Nanobody design against a Lachnospiraceae mevalonate kinase

Target sequence: MAHMERIWGARSGHSREIVENVVQYLKEYPANYQGQVDTLLELLYQAFTEYNSDETPEFRKQVDPLDETLRSLVETDEEADEYMNIVFGLCTTYERQGYIEGIKVGARLMMELMEE

Starting nanobody, numbered sequentially rather than by an antibody scheme: QVQLQESGGGLVQAGGSLRLSCAASERVRSFYRLGWFRQGPGKEREFAAAIGWYRDRTYYADSVKGRFTISRDNDKNTVYLQMNSLKPDDTAVYYCAADSRFLAGSLRDEDYYQYWGQGTQVTVSS

Predicted structure:
């Protein structure tokens, strides 16, 4: 308990909220995982995306000008949306990769720090 | 590979409602295009609705706009088509379609969808 809270330091509110959302998600949609890491990591990412689906102000500051620029380069709003769909799809791919690899690195680090 | 399975079709009276479901064998978050197409008796398959990845923007054929609503439920790995105020002209086989490629192209164009379900029949009687 105290050890985990120290690890989550100044950002403990955000990290705790993420963990709470994952627990809530698992309670509502019981995973059919049987100790398989890939299944659990996918469920954790799924829960993360449900909690963090809102666009932050920092995110909007990057995306809104891109959206506006792409709309000015094409004939219709629907065409611009098509390009934005591709951009968002790519962003999601990198987000998932970073999330999953970050958990793996974090878990390995924790195991090594807990060794004698 | 990717499998899409529609359900929820059936016989309904004009003015009625149906909700179609499309279950995907891969996560629906993996698709950059998700859509519904339909083929009426003796007609070409035509676009009905699509939902894009960017801010969940939705797109509808003029003939269904205001009556149909496309949505997705990432937790249930399912895409829905809520059809209200159904007309006899809505009678068709409805197909769920998806695409996972990074391609620019119209969400209304069936050529940009690589995965297709088997279809579910919707029949609207007078």
């Amino acid at each position: 308990m105290a050890h985990m809270e120290r690890i989550w330091g100044a950002r403990s509110g955000h990290s705790r909220e993420i963990v709470e959302n994952v627990v809530q998600y698992l309670k509502e949609y019981p995973a059919n995982y049987q100790g398989q890491v890939d299944t659990l990591l996918e469920l954790l990412y799924q829960a993360f995306t449900e909690y963090n689906s809102d666009e932050t102000p920092e995110f909007r500051k990057q995306v809104d000008p891109l959206d506006e620029t792409l709309r000015s380069l094409v004939e219709t709003d629907e065409e611009a949306d098509e390009y934005m769909n591709i951009v968002f799809g790519l962003c999601t791919t990198y987000e998932r990769q970073g999330y999953i690899e970050g958990i793996k690195v974090g878990a390995r680090l924790m195991m090594e720090l807990m060794e004698e | 590979q990717v499998q899409l399975q529609e359900s929820g079709g059936g016989l309904v009276q004009a003015g009625g409602s149906l909700r179609l479901s499309c279950a995907a064998s891969e996560r629906v978050r993996s698709f950059y295009r998700l859509g519904w197409f339909r083929q009426g008796p003796g007609k070409e398959r035509e676009f009905a609705a699509a939902i894009g990845w960017y801010r969940d923007r939705t797109y509808y054929a003029d003939s269904v706009k205001g009556r149909f609503t496309i949505s997705r439920d990432n937790d249930k790995n399912t895409v829905y088509l809520q059809m209200n105020s159904l007309k006899p002209d809505d009678t068709a086989v409805y197909y769920c379609a998806a695409d996972s490629r990074f391609l620019a192209g119209s969400l209304r164009d069936e050529d940009y969808y690589q995965y297709w379900g088997q279809g579910t029949q919707v029949t609207v009687s007078s």

All structures and binding outcomes here are predictions, with no experimental measurements behind them.

1. The first candidate carries Trp53Tyr, Tyr59Phe and Gly105Tyr. In the starting nanobody, our reference, CDR2's Trp53 lies against target Phe88 and Thr92, Tyr59 hydrogen-bonds to target Asp81, and CDR3's Gly105 grazes target Glu82. Predicted affinity is much lower. No reliable binding position emerges, and the mutations cannot be judged separately.

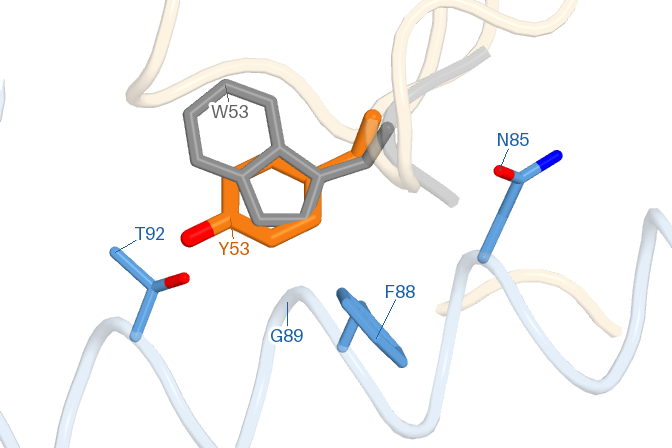
Trp53Tyr overlaid on the reference pose near target Asn85, Phe88, Gly89 and Thr92, with the old side chain gray, the new orange and the target blue. The close-ups each come from a single predicted structure, whose polar contacts are dashed; the text follows the consensus of the predictions, so the two can differ.

2. Arg27Ser, Tyr54Met and Gly105Ala come next. CDR1's Arg27 touches target Gln46, and Gly105 skims Glu82. Tyr54 nestles among the target's Val63, Met84, Asn85 and Phe88 and hydrogen-bonds to its Asp67. The candidate is a poorer predicted binder. Its placement is uncertain; losing the well-surrounded ring at 54 may contribute.

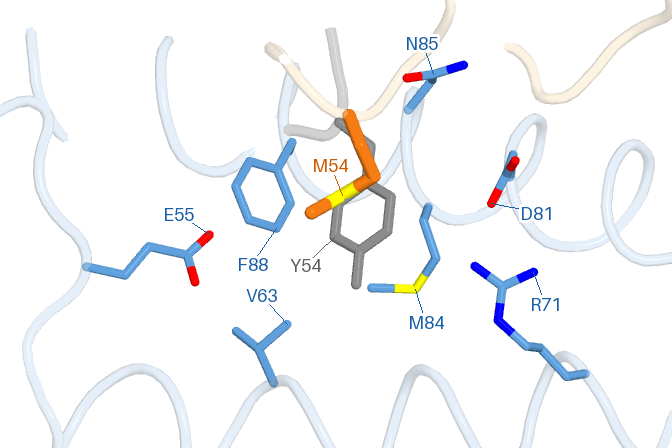
Tyr54Met overlaid on the reference pose near target Val63, Met84, Asn85 and Phe88.

3. This candidate combines Gly52Glu, Tyr59Trp and Leu107Phe. Gly52 brushes target Asn85, Leu107 lightly meets target Glu82 and Asn85, and Tyr59 rests on target Glu78 and Asp81. It comes out far behind in the prediction, with no dependable pose. Added negative charge and bulk may both suit this acidic patch badly.

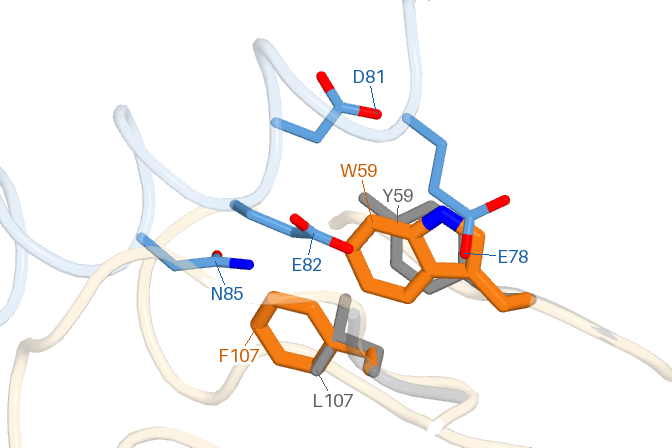
Tyr59Trp and Leu107Phe overlaid on the reference pose near target Glu78, Asp81, Glu82 and Asn85.

4. Phe102Pro alone replaces a CDR3 ring that covers target Ile86, Gly89 and Leu90. Predicted affinity is essentially unchanged, and the reference stays. Proline retains only the Gly89 contact, suggesting that the ring contributes little overall.

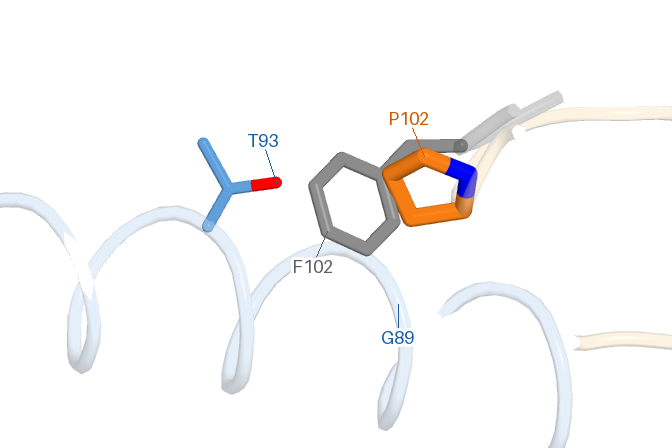
Phe102Pro near target Gly89 and Thr93, with the old binder overlaid on the new pose.

5. Tyr32Arg is paired with Tyr59Phe. CDR1's Tyr32 sits against target Gly89, while Tyr59 hydrogen-bonds to target Asp81. The result is a much poorer predicted binder that cannot be placed reliably. A flexible, charged arginine may cover the exposed helix surface at glycine less well than a flat ring.

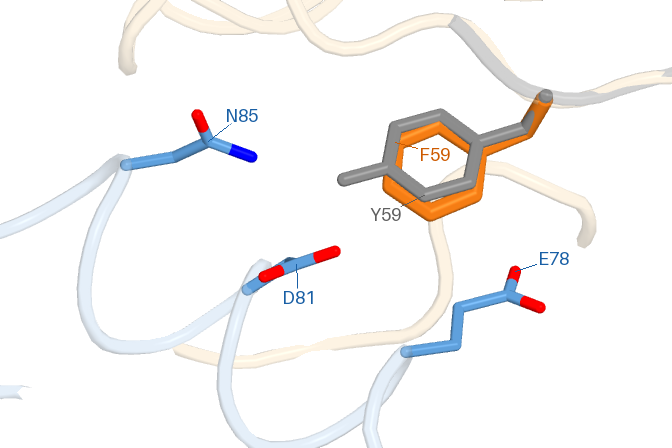
Tyr59Phe overlaid on the reference pose near target Glu78, Asp81 and Asn85.

6. Tyr59Phe now accompanies Phe102Tyr, altering the residue bonded to target Asp81 and the ring over target Ile86, Gly89 and Leu90. The candidate comes out level in the prediction and is not adopted. The pose shifts: Phe59 meets target Asp81 and Glu82, and Tyr102 has no lasting contact. Binder Lys65 and Arg108 gain salt bridges to target Glu78 and Glu82, respectively, perhaps compensating. This tolerance of Phe59 casts suspicion on Tyr32Arg in candidate 5.

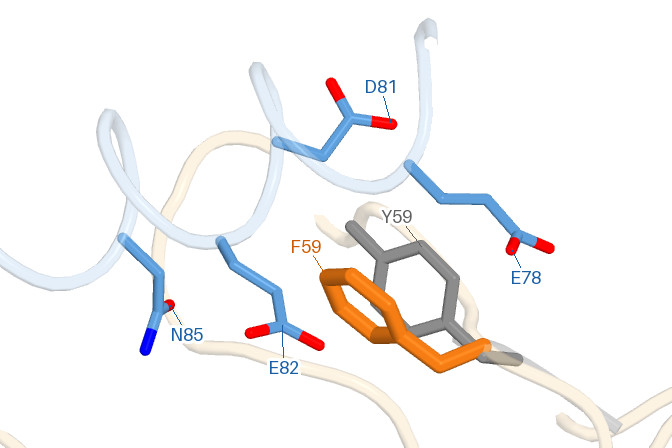
Tyr59Phe near target Glu78, Asp81, Glu82 and Asn85.

7. Tyr54Phe removes the hydroxyl bonded to target Asp67, and Phe102His changes the ring over target Ile86, Gly89 and Leu90. Predicted affinity holds about steady, so the reference stands. Phe54 keeps its nonpolar neighbors and its backbone bond to target Asn85. His102 disengages, while binder Ala104 reaches target Ile86. The hydroxyl at 54 seems dispensable here.

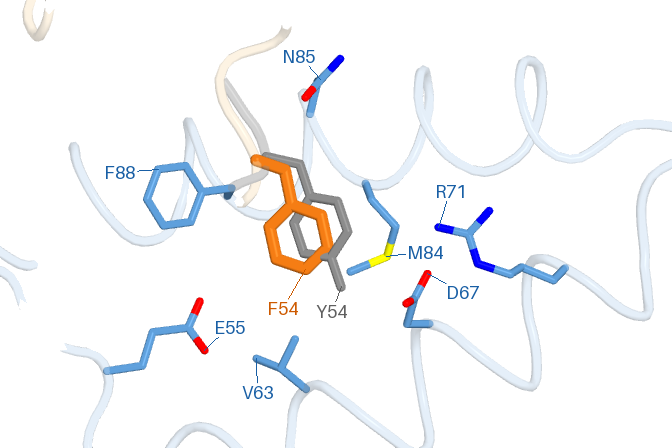
Tyr54Phe near target Val63, Asp67, Met84, Asn85 and Phe88.

8. The mutations are Gly52Lys, Tyr54Val and Leu103Pro. Gly52 and Leu103 only graze target Asn85 and Ile86, respectively, whereas Tyr54 lies against target Met84 and Phe88. This candidate falls behind in the prediction, its position unresolved. Valine may be too short to replace the ring, though its effect is not isolated.

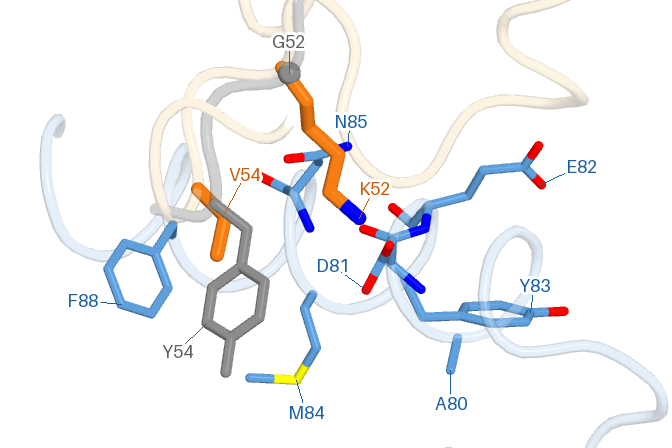
Tyr54Val and Gly52Lys overlaid on the reference pose near target Asp81, Met84, Asn85 and Phe88.

9. Arg33Val, Gly52Ile and Phe102Pro are combined. Arg33 has no persistent target contact, Gly52 skims target Asn85, and Phe102 covers target Ile86, Gly89 and Leu90. Predicted affinity is lower, and the pose is uncertain. Since Pro102 alone is neutral, the β-branched newcomers at 33 and 52 are likelier causes.

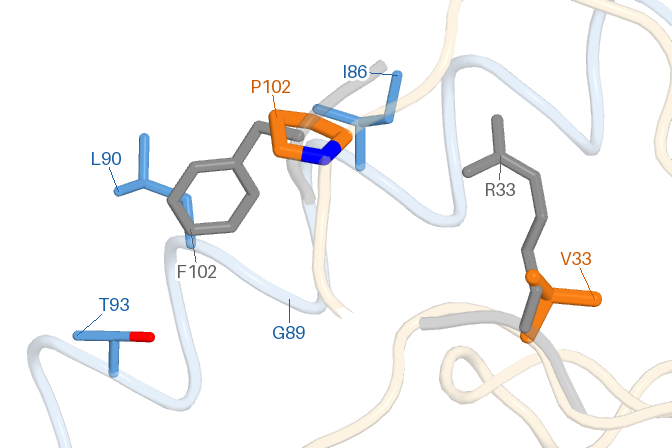
Phe102Pro and Arg33Val overlaid on the reference pose near target Ile86, Gly89, Leu90 and Thr93.

10. Arg29Ser joins Gly52Leu. CDR1's Arg29 hydrogen-bonds to target Thr49, and Gly52 has only slight contact with target Asn85. The candidate is a better predicted binder and becomes the reference. Ser29 just reaches target Glu50, Leu52 rests against target Asp81 and Asn85, and binder Tyr59 and Leu107 gain contacts with target Glu78. Leucine may fill a gap without the charge of glutamate or lysine or the early branching of isoleucine, although Ser29 could share the credit.

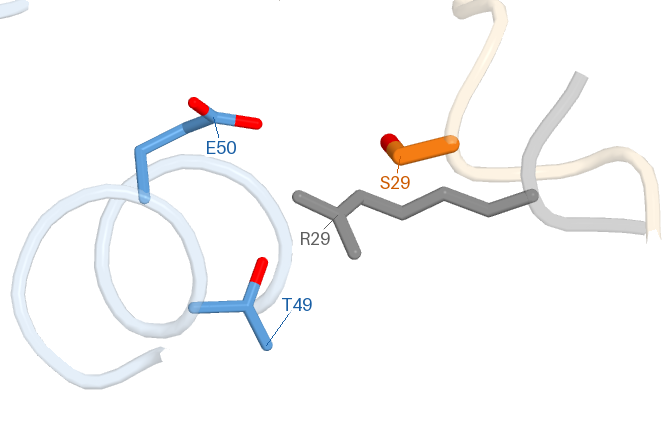
Arg29Ser near target Thr49 and Glu50.

11. Leu107Asn alone changes a CDR3 residue that now lies along target Glu78 and Glu82, its backbone bonded to the latter. Predicted affinity is much lower, with no trustworthy pose. Leucine probably covers the carbon stems of these glutamates, or supports its own loop, in a way that shorter, polar asparagine cannot.

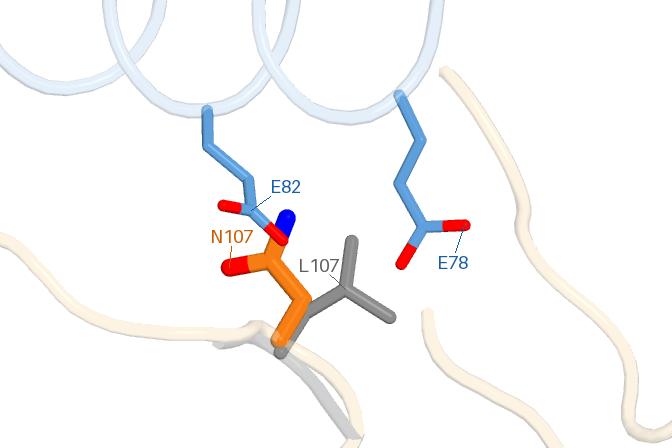
Leu107Asn overlaid on the reference pose near target Glu78 and Glu82.

12. Phe102Pro is applied to the current reference, where the ring touches target Gly89 and Leu90. It comes out ahead in the prediction and is carried forward. Pro102 meets target Ile86 and Gly89, while binder Arg27 loses some packing against target Glu50. Proline may stiffen CDR3 usefully, but the contacts do not explain the difference from candidate 4.

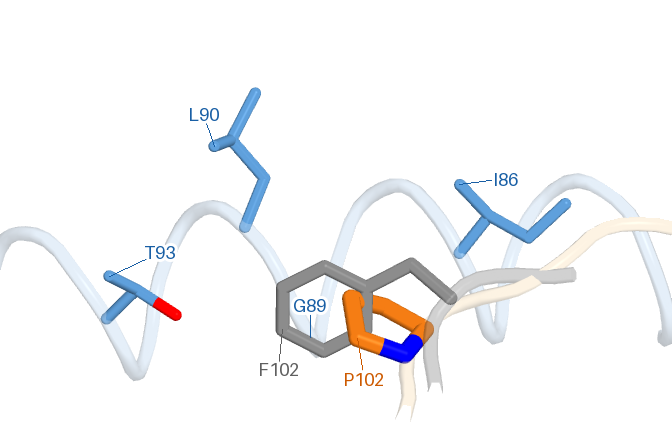
Phe102Pro near target Ile86, Gly89, Leu90 and Thr93.

13. This candidate carries Tyr54Trp, Gly105Asn and Leu107Asn. Tyr54 contacts target Asp67, Met84, Asn85 and Phe88; Gly105 brushes target Glu82; and Leu107 lies along target Glu78 and Glu82. It is a far poorer predicted binder, without a reliable placement. Asn107 could account for this alone, so little is learned about the others.

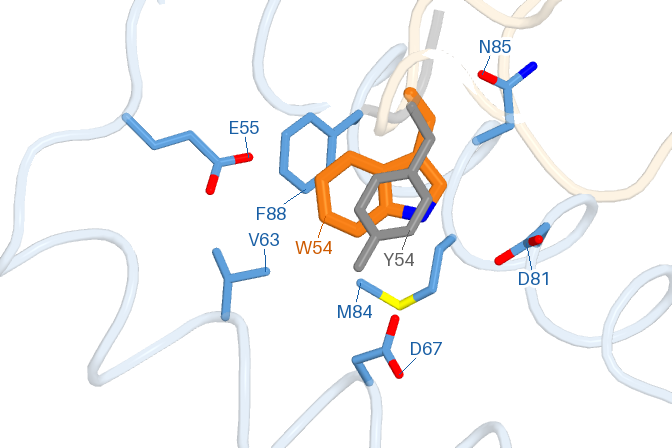
Tyr54Trp overlaid on the reference pose near target Asp67, Met84, Asn85 and Phe88.

14. Tyr32Arg, Tyr54Phe and Arg55Ile are tested together. Tyr32 contacts target Asn85 and Gly89, Tyr54 bonds to target Asp67, and Arg55 forms salt bridges with target Glu55 and Asp64. The prediction puts this candidate far behind and leaves its position in doubt. Isoleucine cannot pair with those acids, and Arg32 is again suspect.

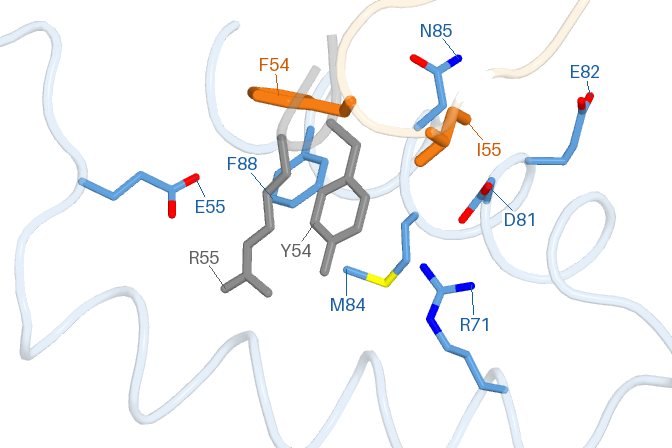
Tyr54Phe and Arg55Ile near target Glu55, Met84, Asn85 and Phe88.

15. Here the mutations are Arg27Ala, Tyr54Phe and Leu103Phe. Arg27 touches target Tyr29 and pairs with target Glu50, Tyr54 bonds to target Asp67, and Leu103 grazes target Ile86. Predicted affinity is lower. Ala27 loses contact, Phe54 stays seated without the Asp67 bond, and Phe103 remains peripheral. Given the earlier tolerance of Phe54, losing the arginine's contacts is a plausible cause.

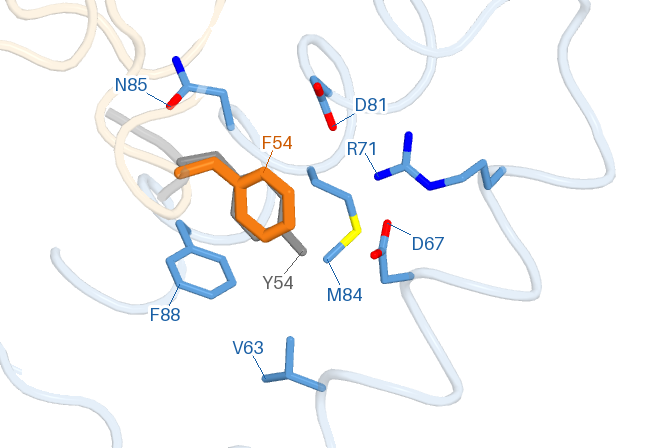
Tyr54Phe near target Asp67, Asp81, Met84, Asn85 and Phe88.

16. Val28Ile, Arg33Gln and Trp53Ala are combined. Val28 has no lasting target contact, Arg33 skims target Asn85, and Trp53 touches target Phe88 with its backbone bonded to Asn85. The candidate is a better predicted binder and becomes the reference. Contacts at these positions hardly change, but binder Arg27 gains target Tyr25, and binder Tyr32 gains target Phe88 and a hydrogen bond to Thr92. Removing tryptophan's bulk may let Tyr32 settle closer, though no mutation is isolated.

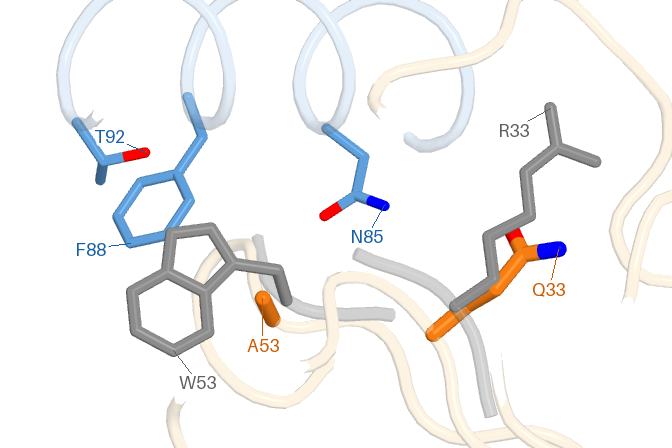
Trp53Ala and Arg33Gln near target Asn85, Phe88 and Thr92.

Candidate 16 is the best overall, carrying Val28Ile, Arg29Ser, Arg33Gln, Gly52Leu, Trp53Ala and Phe102Pro. It is a far better predicted binder than the start, with moderate confidence in its modelled interface.

Final sequence: QVQLQESGGGLVQAGGSLRLSCAASERISSFYQLGWFRQGPGKEREFAAAILAYRDRTYYADSVKGRFTISRDNDKNTVYLQMNSLKPDDTAVYYCAADSRPLAGSLRDEDYYQYWGQGTQVTVSS

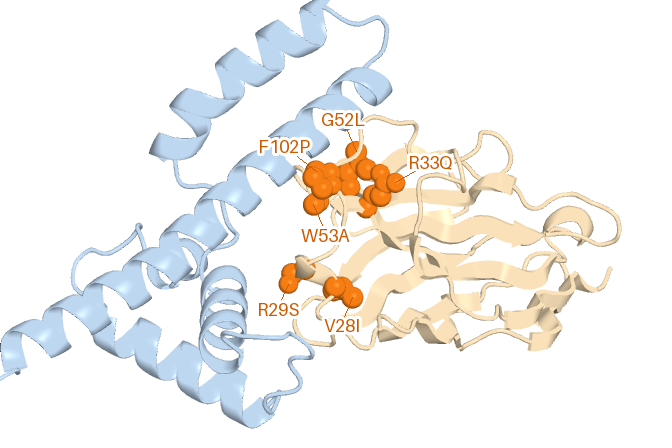
The final complex, with the target pale blue, the binder pale orange and side chains that differ from the start as orange spheres.

The predictions favor a binder that covers the target helix from Glu78 to Thr92. They favor aromatic rings at binder 54, against target Met84 and Phe88, and at 32, over target Phe88 and Gly89, with the backbones of binder 32, 53 and 54 bonded to target Asn85. Leucines suit binder 52 and 107, alanine suffices at 53, and proline suits 102 in the later designs.

Around this center, the favored design answers target acids with binder arginines: Arg27 to Glu50, Arg55 to Glu55 and Asp64, Arg57 to Asp81, and Arg108 to Glu78. Binder Tyr59 adds a hydrogen bond to target Asp81.

The clearest thing to avoid is asparagine in place of binder Leu107. Less certainly, because they appear only in combinations, the predictions disfavor charged or β-branched residues at 52, nonaromatic residues at 32 or 54, replacing Gly105, and removing Arg27 or Arg55.